# Interface mutations in a minibinder against septicolysin

An arginine projects from a helix of septicolysin, a protein from Eubacteriales, offering a binder both a charged tip and a long aliphatic stem. It belongs to a largely helical site where hydrophobic side chains lie among polar ones. All structures and binding effects described here were computed, and none was measured experimentally.

Target sequence: MKLAEALILRADYQKRLEQIRERLIRNAKVQEGEKPSENPYDLLNEMNDLINKLTDIVQKINRTNSLTIVENGKTITDLLAKRDSISQKRSILESLINATTIKLDRYSKSEVKYFSTVDVAKIQKEIDTLSKEYREIDTKIQENNWKIELKED

Starting binder sequence: NPEVERRRREWMRAMERALRQMDAVERSGDDSEESLRKLKRLTNNAARAYLRYAAAQKKAREEEAAQ

Modelled complex:
């Protein structure tokens, strides 16, 4: 299967785990003299089978990402790490701008004026550059996810 | 029946631990290999605790029916 299909399947297993969790909660408590509508032991076995499937697909995805070179000696894992780094940098810079643009509003006649210690225009330009870099690397990751076969060892 | 109640509480605690770990995997996106191994262990613990609880229930019903 394609790596992108494996990622979709992983998301499906995670959704099924949530559904089993809800069924377990409904069937974990019963009043005296009542039986649960689903046997909790059977539900736990279904959950265990799903955990095994999820573990298997996660291991195959991780192996594929770590061993597949897409360009310039970089693996998919390397591209994912760089994308995440770009996202973290952008988030930090956005938080900095937000903190420096908040002004105190007072009802008294005396106001304290605050000045930004950072060049907001320069930081905004850096955010725009990071946003472009993020889109470029993310597009490349998504293209490769549909080209690369999952290593199913 | 004190034995049945003890086993029921053991099962409920084991189930609660498994459900907490499910929350970590599902809501937080923590589907690392370590987190999935922990979930598998906790699920197996809950299944064993349920079997002990079910066995205690069966034994108590048999003792009651024998009166």
């Amino acid at each position: 299967m394609k790596l992108a299909e494996a990622l979709i399947l992983r998301a499906d297993y995670q959704k099924r785990l949530e559904q089993i969790r809800e069924r377990l909660i409904r069937n974990a408590k019963v009043q005296e003299g009542e039986k649960p509508s689903e046997n909790p032991y059977d539900l736990l076995n279904e959950m265990n089978d799903l955990i095994n499937k999820l573990t298997d697909i996660v291991q195959k995805i991780n192996r594929t990402n770590s061993l597949t070179i897409v360009e310039n000696g970089k693996t998919i894992t390397d591209l994912l790490a760089k994308r995440d780094s770009i996202s973290q940098k952008r988030s930090i810079l956005e938080s900095l701008i937000n903190a420096t643009t908040i002004k105190l509003d007072r009802y008294s006649k005396s106001e304290v004026k605050y000045f930004s210690t950072v060049d907001v225009a320069k930081i905004q330009k850096e955010i725009d550059t990071l946003s472009k870099e993020y889109r470029e690397i993310d597009t490349k990751i998504q293209e490769n996810n549909w080209k690369i076969e999952l290593k199913e060892d | 029946n004190p034995e049945v109640e003890r086993r029921r509480r053991e099962w409920m605690r084991a189930m609660e631990r498994a459900l907490r770990q499910m929350d970590a995997v599902e809501r937080s996106g923590d589907d690392s290999e370590e987190s999935l191994r922990k979930l598998k262990r906790l699920t197996n613990n809950a299944a064993r605790a349920y079997l002990r609880y079910a066995a205690a229930q069966k034994k108590a019903r048999e003792e009651e029916a024998a009166q």

The 67-residue binder met this site, including target R21, with two helices and their connecting loop. Each trial mutated the best design so far, called the parent.

## 1. M22W

Binder M22, in the first helix, lay against target L17, R21 and M47. The M22W variant was predicted to perform far worse than the parent and was dropped. It could not be placed reliably on the target, possibly because the rigid indole did not fit a space that suited flexible methionine.

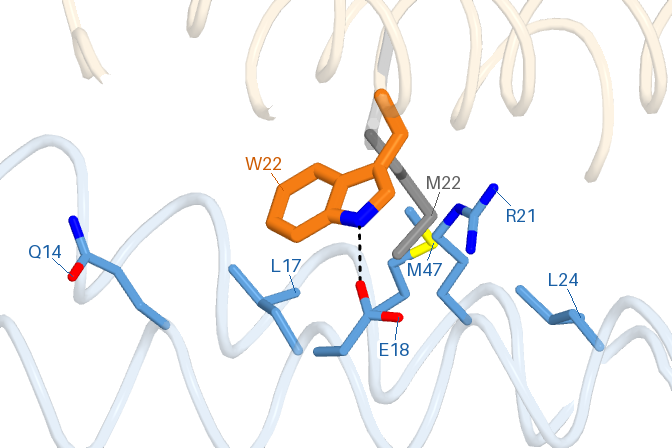
M22W is shown with target Q14, L17, E18, R21, L24 and M47 in blue, the old side chain in gray and the new one in orange. Dashes in these pictures mark polar contacts in a single prediction; the text follows the consensus of the predictions, so the two can differ.

## 2. D23E and Y50I

Binder D23, in the first helix, formed a salt bridge with target R21, while Y50, in the second, touched target P40 and Y41. Together, D23E and Y50I severely compromised predicted affinity and were rejected. No dependable binding arrangement emerged. A lengthened acidic side chain or the missing aromatic ring could have been responsible, but the trial did not separate them.

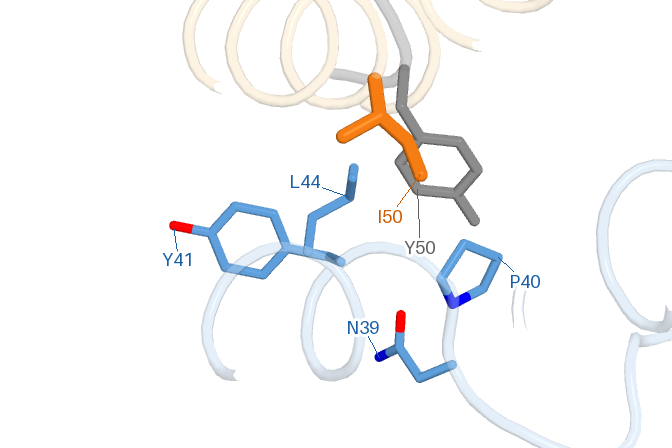
Y50I is shown with target N39, P40, Y41 and L44.

## 3. L39V

Binder L39, in the second helix, rested on target I51. With L39V, binding was expected to decrease sharply, so leucine stayed. Valine still touched I51, although binder T43 lost contact with target N48. The shorter, beta-branched side chain may have packed less fully or supported the helix less well.

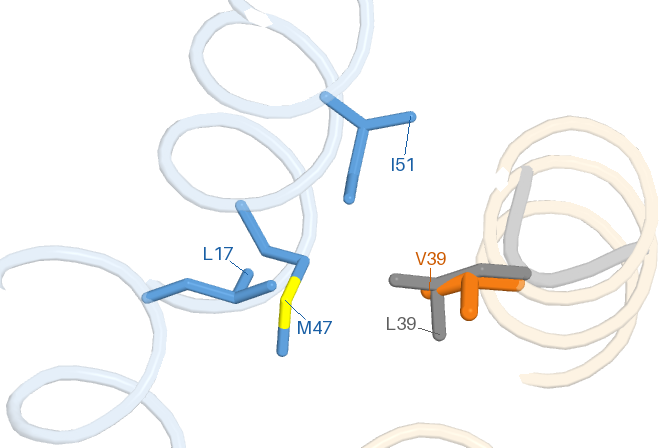
L39V is shown with target L17, M47 and I51.

## 4. M15L

Binder M15, in the first helix, contacted target L24 and L44. The M15L variant was expected to bind more tightly and became the parent. Leucine touched only L24, while binder W11 gained contact with target L44. A hydrophobic residue less flexible than methionine may have been easier to order while leaving room for the tryptophan.

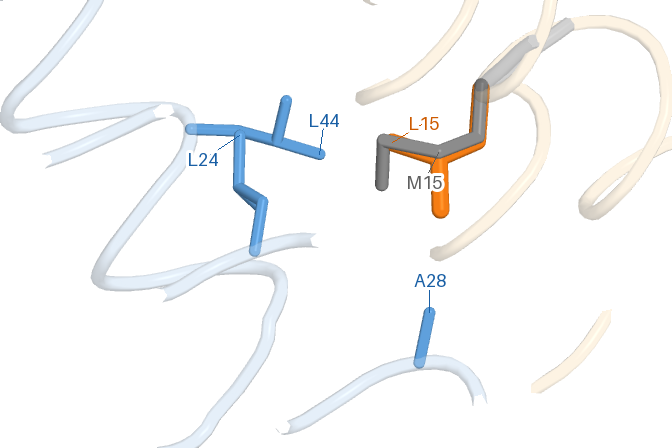
M15L is shown with target L24, A28 and L44.

## 5. Y50W

Y50W enlarged the binder ring facing target P40 and Y41. The modelled interface bound about as well as before, and the parent was retained. Tryptophan met the same residues, suggesting that its extra area found little more to cover.

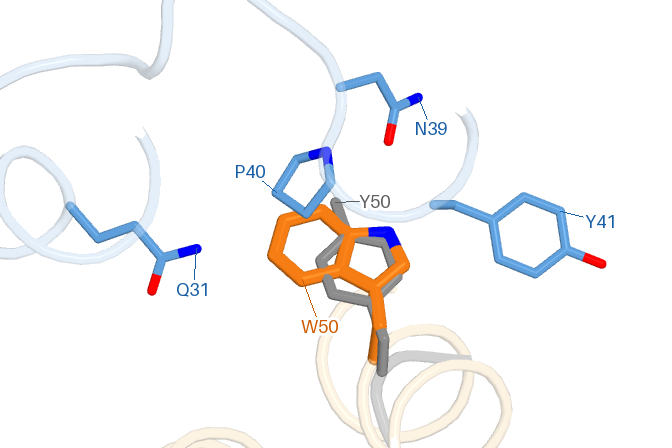
Y50W is shown with target Q31, N39, P40 and Y41.

## 6. E26L and D31P

Binder E26, late in the first helix, touched target E18 and hydrogen-bonded to its backbone. Binder D31, in the loop, made a salt bridge with target R10 and a hydrogen bond with Q14. The variant combining E26L and D31P was predicted to outperform the parent, and both mutations were carried forward.

L26 packed against target Q14, L17 and E18, and P31 against Q14. Binder V25 and S28 gained backbone hydrogen bonds to target Q14, as did G29 to target R10, although binder L19 lost contact with target R21 and L24. Leucine may have relieved repulsion near E18, and proline may have stiffened the loop, but neither was tested alone.

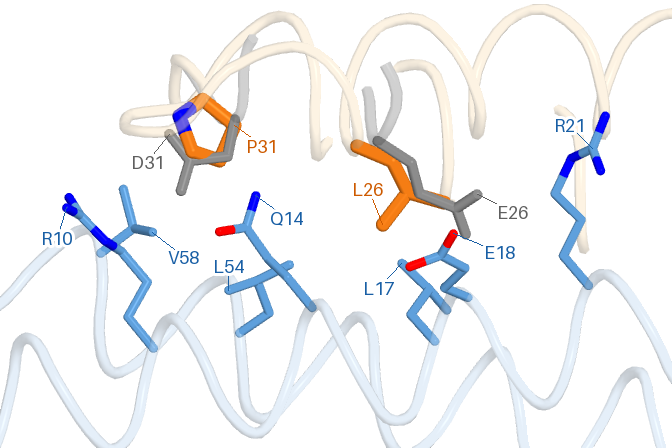
E26L and D31P are shown with target R10, Q14, L17, E18, R21, L54 and V58.

## 7. T43I and A47T

In the second helix, binder T43 touched target M47 and I51, and binder A47 touched target Y41 and L44. T43I with A47T conserved predicted affinity and was not adopted. I43 contacted L44 and I51, while T47 kept only Y41. Binder W11, L39 and A46 each lost some packing, which may have offset any benefit from the added bulk.

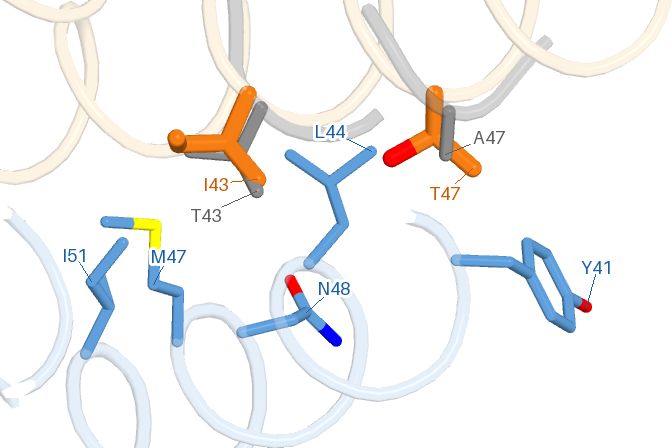
T43I and A47T are shown with target Y41, L44, M47, N48 and I51.

## 8. Y50F

Y50F removed the hydroxyl from the binder tyrosine beside target P40 and Y41. Binding was expected to stay level, and the parent stood. Phenylalanine preserved both contacts, implying that the hydroxyl contributed little.

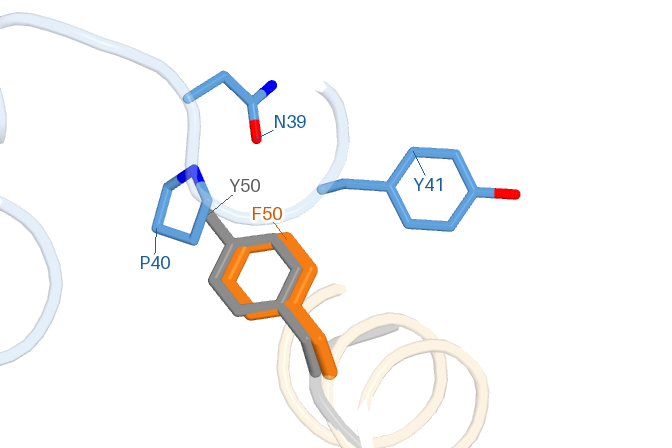
Y50F is shown with target N39, P40 and Y41.

## 9. E33Q and K40L

In the second helix, binder E33 touched target Q59 and hydrogen-bonded to N62, while binder K40 hydrogen-bonded to target N52. The variant with E33Q and K40L was expected to bind about as tightly as the parent and was set aside.

Q33 hydrogen-bonded to the backbone of target T55, L40 lay against target N48 and I51, and binder N44 gained a hydrogen bond to N48. The backbone bonds from binder V25, S28 and G29 disappeared, so gains and losses may have balanced.

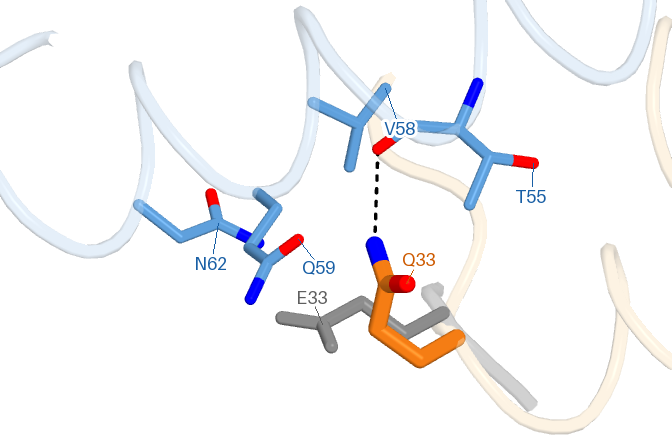
E33Q is shown with target T55, V58, Q59 and N62.

## 10. L36I

Binder L36, in the second helix, sat against target L54, T55 and V58. With L36I, computed binding was essentially unchanged, and leucine was kept. Isoleucine reached the same residues, so this patch apparently accepted either branching pattern.

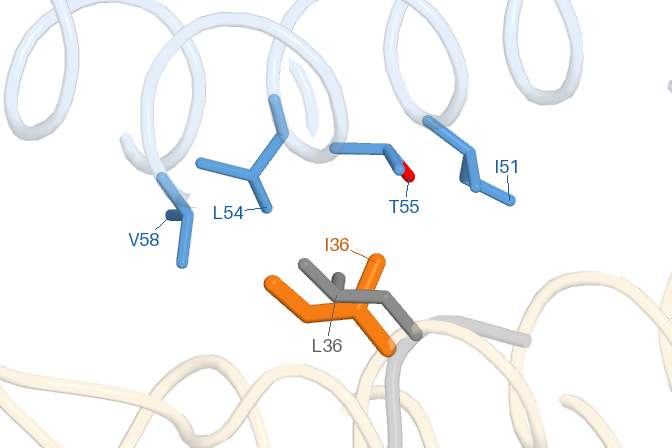
L36I is shown with target I51, L54, T55 and V58.

## 11. W11V

Binder W11, in the first helix, covered target P40 and L44. The W11V variant was predicted to perform on par with the parent, which remained in place. Valine made no persistent target contact, suggesting that the tryptophan's packing was dispensable in this parent.

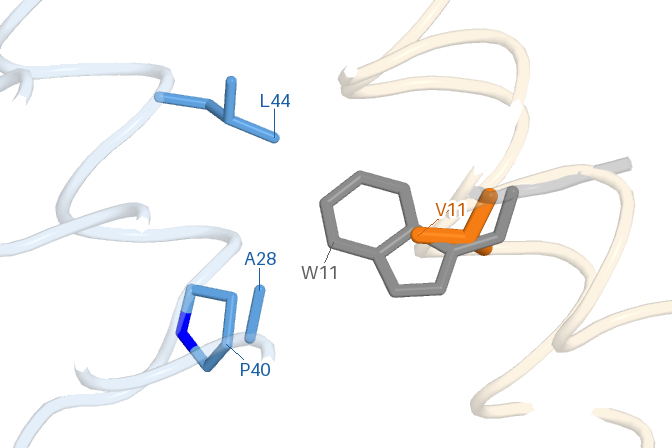
W11V is shown with target A28, P40 and L44.

## 12. L15F and Y53N

Binder L15 touched target L24, whereas binder Y53, in the second helix, had no lasting target partner. L15F and Y53N together left predicted affinity similar and were not retained. F15 reached target A28 as well as L24, and N53 stayed off the interface. Position 15 seemed to have room for a ring.

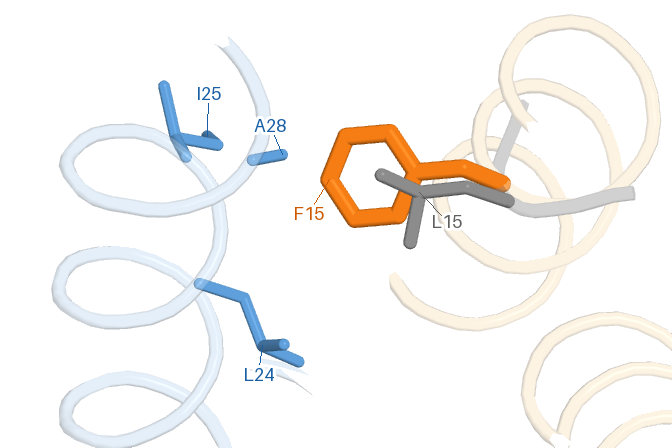
L15F is shown with target L24, I25 and A28.

## 13. S28D

Binder S28, in the loop, hydrogen-bonded through its backbone to target Q14. With S28D, binding was expected to hold steady, and serine was kept. Aspartate preserved the bond, consistent with an interaction that depended little on the side chain.

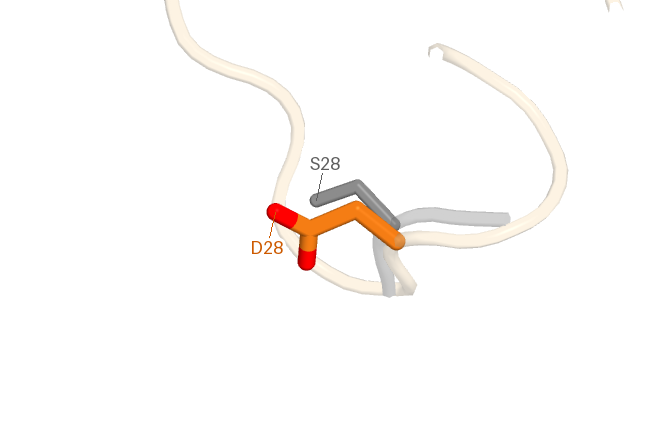
S28D is shown with no target residue near enough to be drawn.

## 14. D30N and L51V

Binder D30, in the loop, lay against target R10 and formed a salt bridge with it, while L51, in the second helix, touched target Y41. The variant with D30N and L51V was expected to bind about as tightly, leaving the parent unchanged.

N30 hydrogen-bonded to target R10 and N62, and V51 still touched Y41. Binder P31 reached target V58, and binder E33 switched its hydrogen bond from target N62 to Q59. These contacts may have compensated for the lost salt bridge.

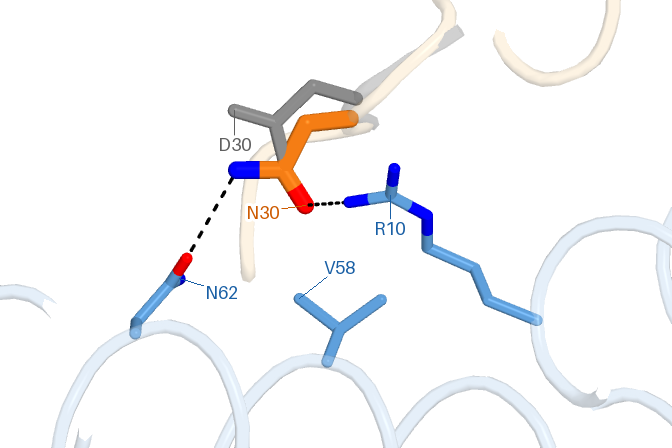
D30N is shown with target R10, V58 and N62.

## 15. E33H and Y50K

Binder E33 engaged target Q59 and N62, and binder Y50 met target P40 and Y41. With E33H and Y50K, the modelled interface bound worse, and the pair was rejected.

H33 hydrogen-bonded to Q59, and K50 still touched P40 and Y41. Binder V25 and G29 lost their backbone bonds to the target, and binder L39 lost contact with target M47. Either a disturbed loop or a charge against the proline and tyrosine rings could have contributed.

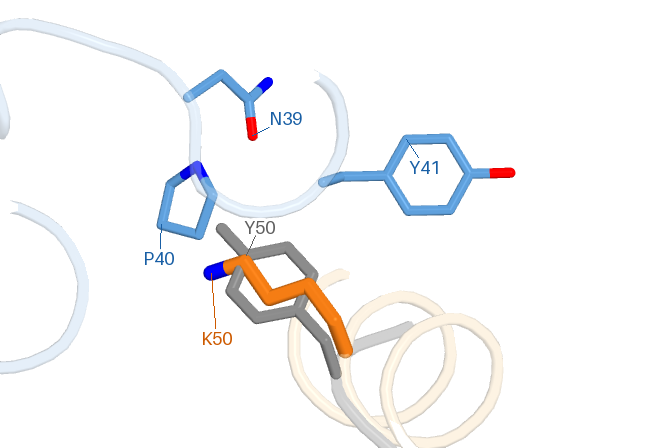
Y50K is shown with target N39, P40 and Y41.

## 16. D30Y

D30Y replaced the binder aspartate paired with target R10. Predicted performance matched that of the parent, so the mutation was not kept. Tyrosine packed against target R10, V58, I61 and N62, hydrogen-bonding to N62 and the V58 backbone. Losing the salt bridge and the bond from binder V25 to target Q14 may have cancelled these gains.

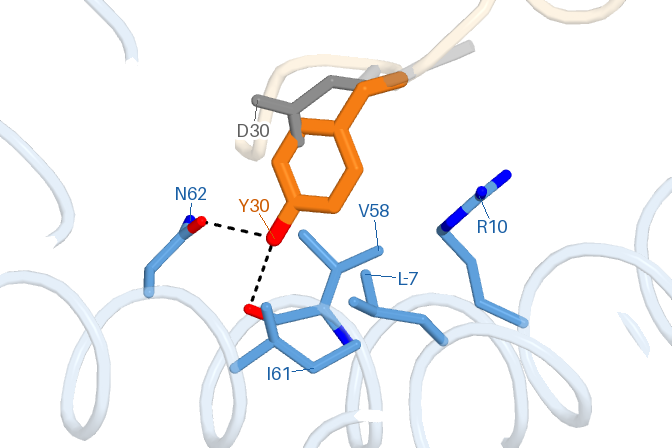
D30Y is shown with target L7, R10, V58, I61 and N62.

## 17. Y50V

Y50V removed the binder ring that met target P40 and Y41. Predicted affinity was conserved, and the parent stayed. Valine touched only Y41, so a small hydrophobic residue apparently sufficed. This cast some suspicion on D23E in trial 2, although that trial used isoleucine and a different parent.

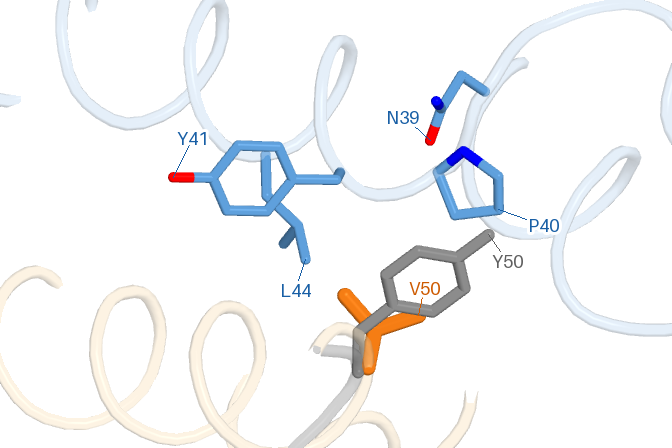
Y50V is shown with target N39, P40, Y41 and L44.

## 18. L15V

L15V shortened the binder side chain facing target L24. Binding was expected to remain level, and leucine was retained. Valine touched target L24 and A28, binder W11 also reached A28, and binder L39 lost contact with target M47. The similar results for leucine, phenylalanine and valine suggested that exact size mattered little here.

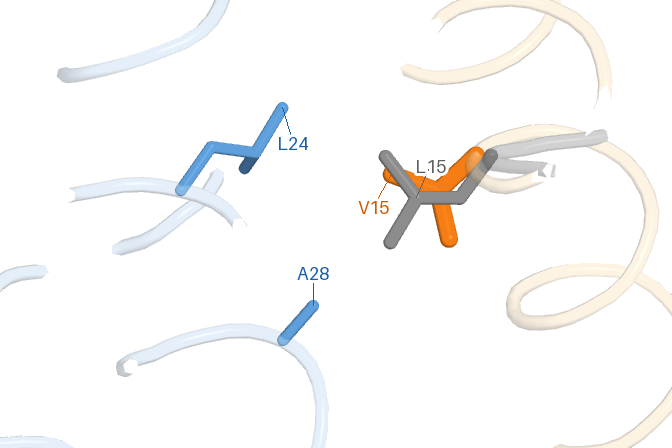
L15V is shown with target L24 and A28.

## 19. E33L and K40A

E33L and K40A replaced binder side chains that hydrogen-bonded to target N62 and N52, respectively. The variant was expected to bind about as tightly as the parent and was not adopted. L33 rested on target V58 and Q59, while A40 only grazed target N48 and I51. The hydrogen bonds either contributed little or were offset by the new packing.

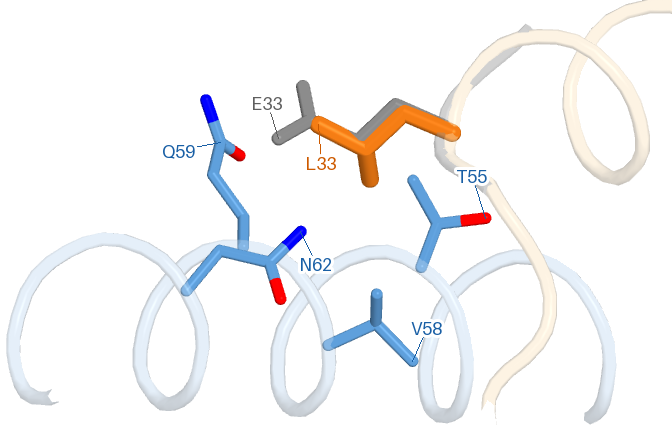
E33L is shown with target T55, V58, Q59 and N62.

## The best design and the target's preferences

The best design was the trial 6 variant, carrying M15L, E26L and D31P. It was predicted to bind far better than the starting binder, and its interface was modelled with confidence.

Final binder sequence: NPEVERRRREWMRALERALRQMDAVLRSGDPSEESLRKLKRLTNNAARAYLRYAAAQKKAREEEAAQ

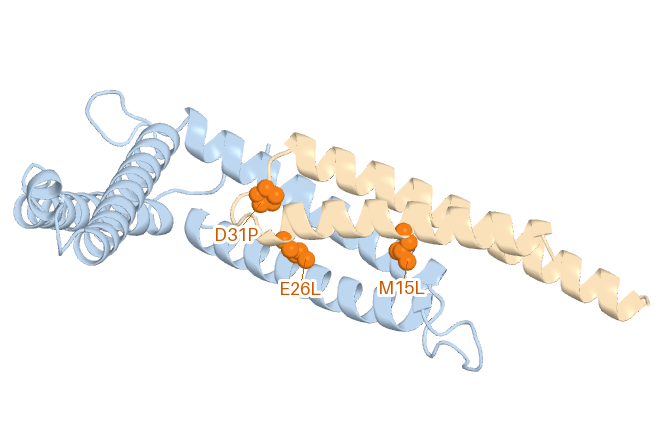
The final complex is shown with the target in pale blue, the binder in pale orange and the M15L, E26L and D31P side chains as orange spheres.

The predictions favored a closely fitted hydrophobic center: methionine at binder position 22 against target L17, R21 and M47, leucine at 39 against target M47 and I51, and leucine or isoleucine at 36 against target L54, T55 and V58. At binder position 15, leucine was preferred to methionine, with valine and phenylalanine also accommodated. Near target R10, Q14 and E18, the favored combination was leucine at binder position 26 with proline at 31, accompanied by backbone hydrogen bonds in and beside the loop. Binder D23 supplied an acidic partner for target R21.

The edges were more permissive. Binder position 50 accepted aromatic residues or valine against target Y41, and positions 11, 28, 30, 33 and 40 tolerated substitutions without predicted gain. The predictions argued most clearly against tryptophan at binder position 22 and valine at 39. They also disfavored D23E with Y50I and E33H with Y50K, although those penalties could be assigned only to the pairs.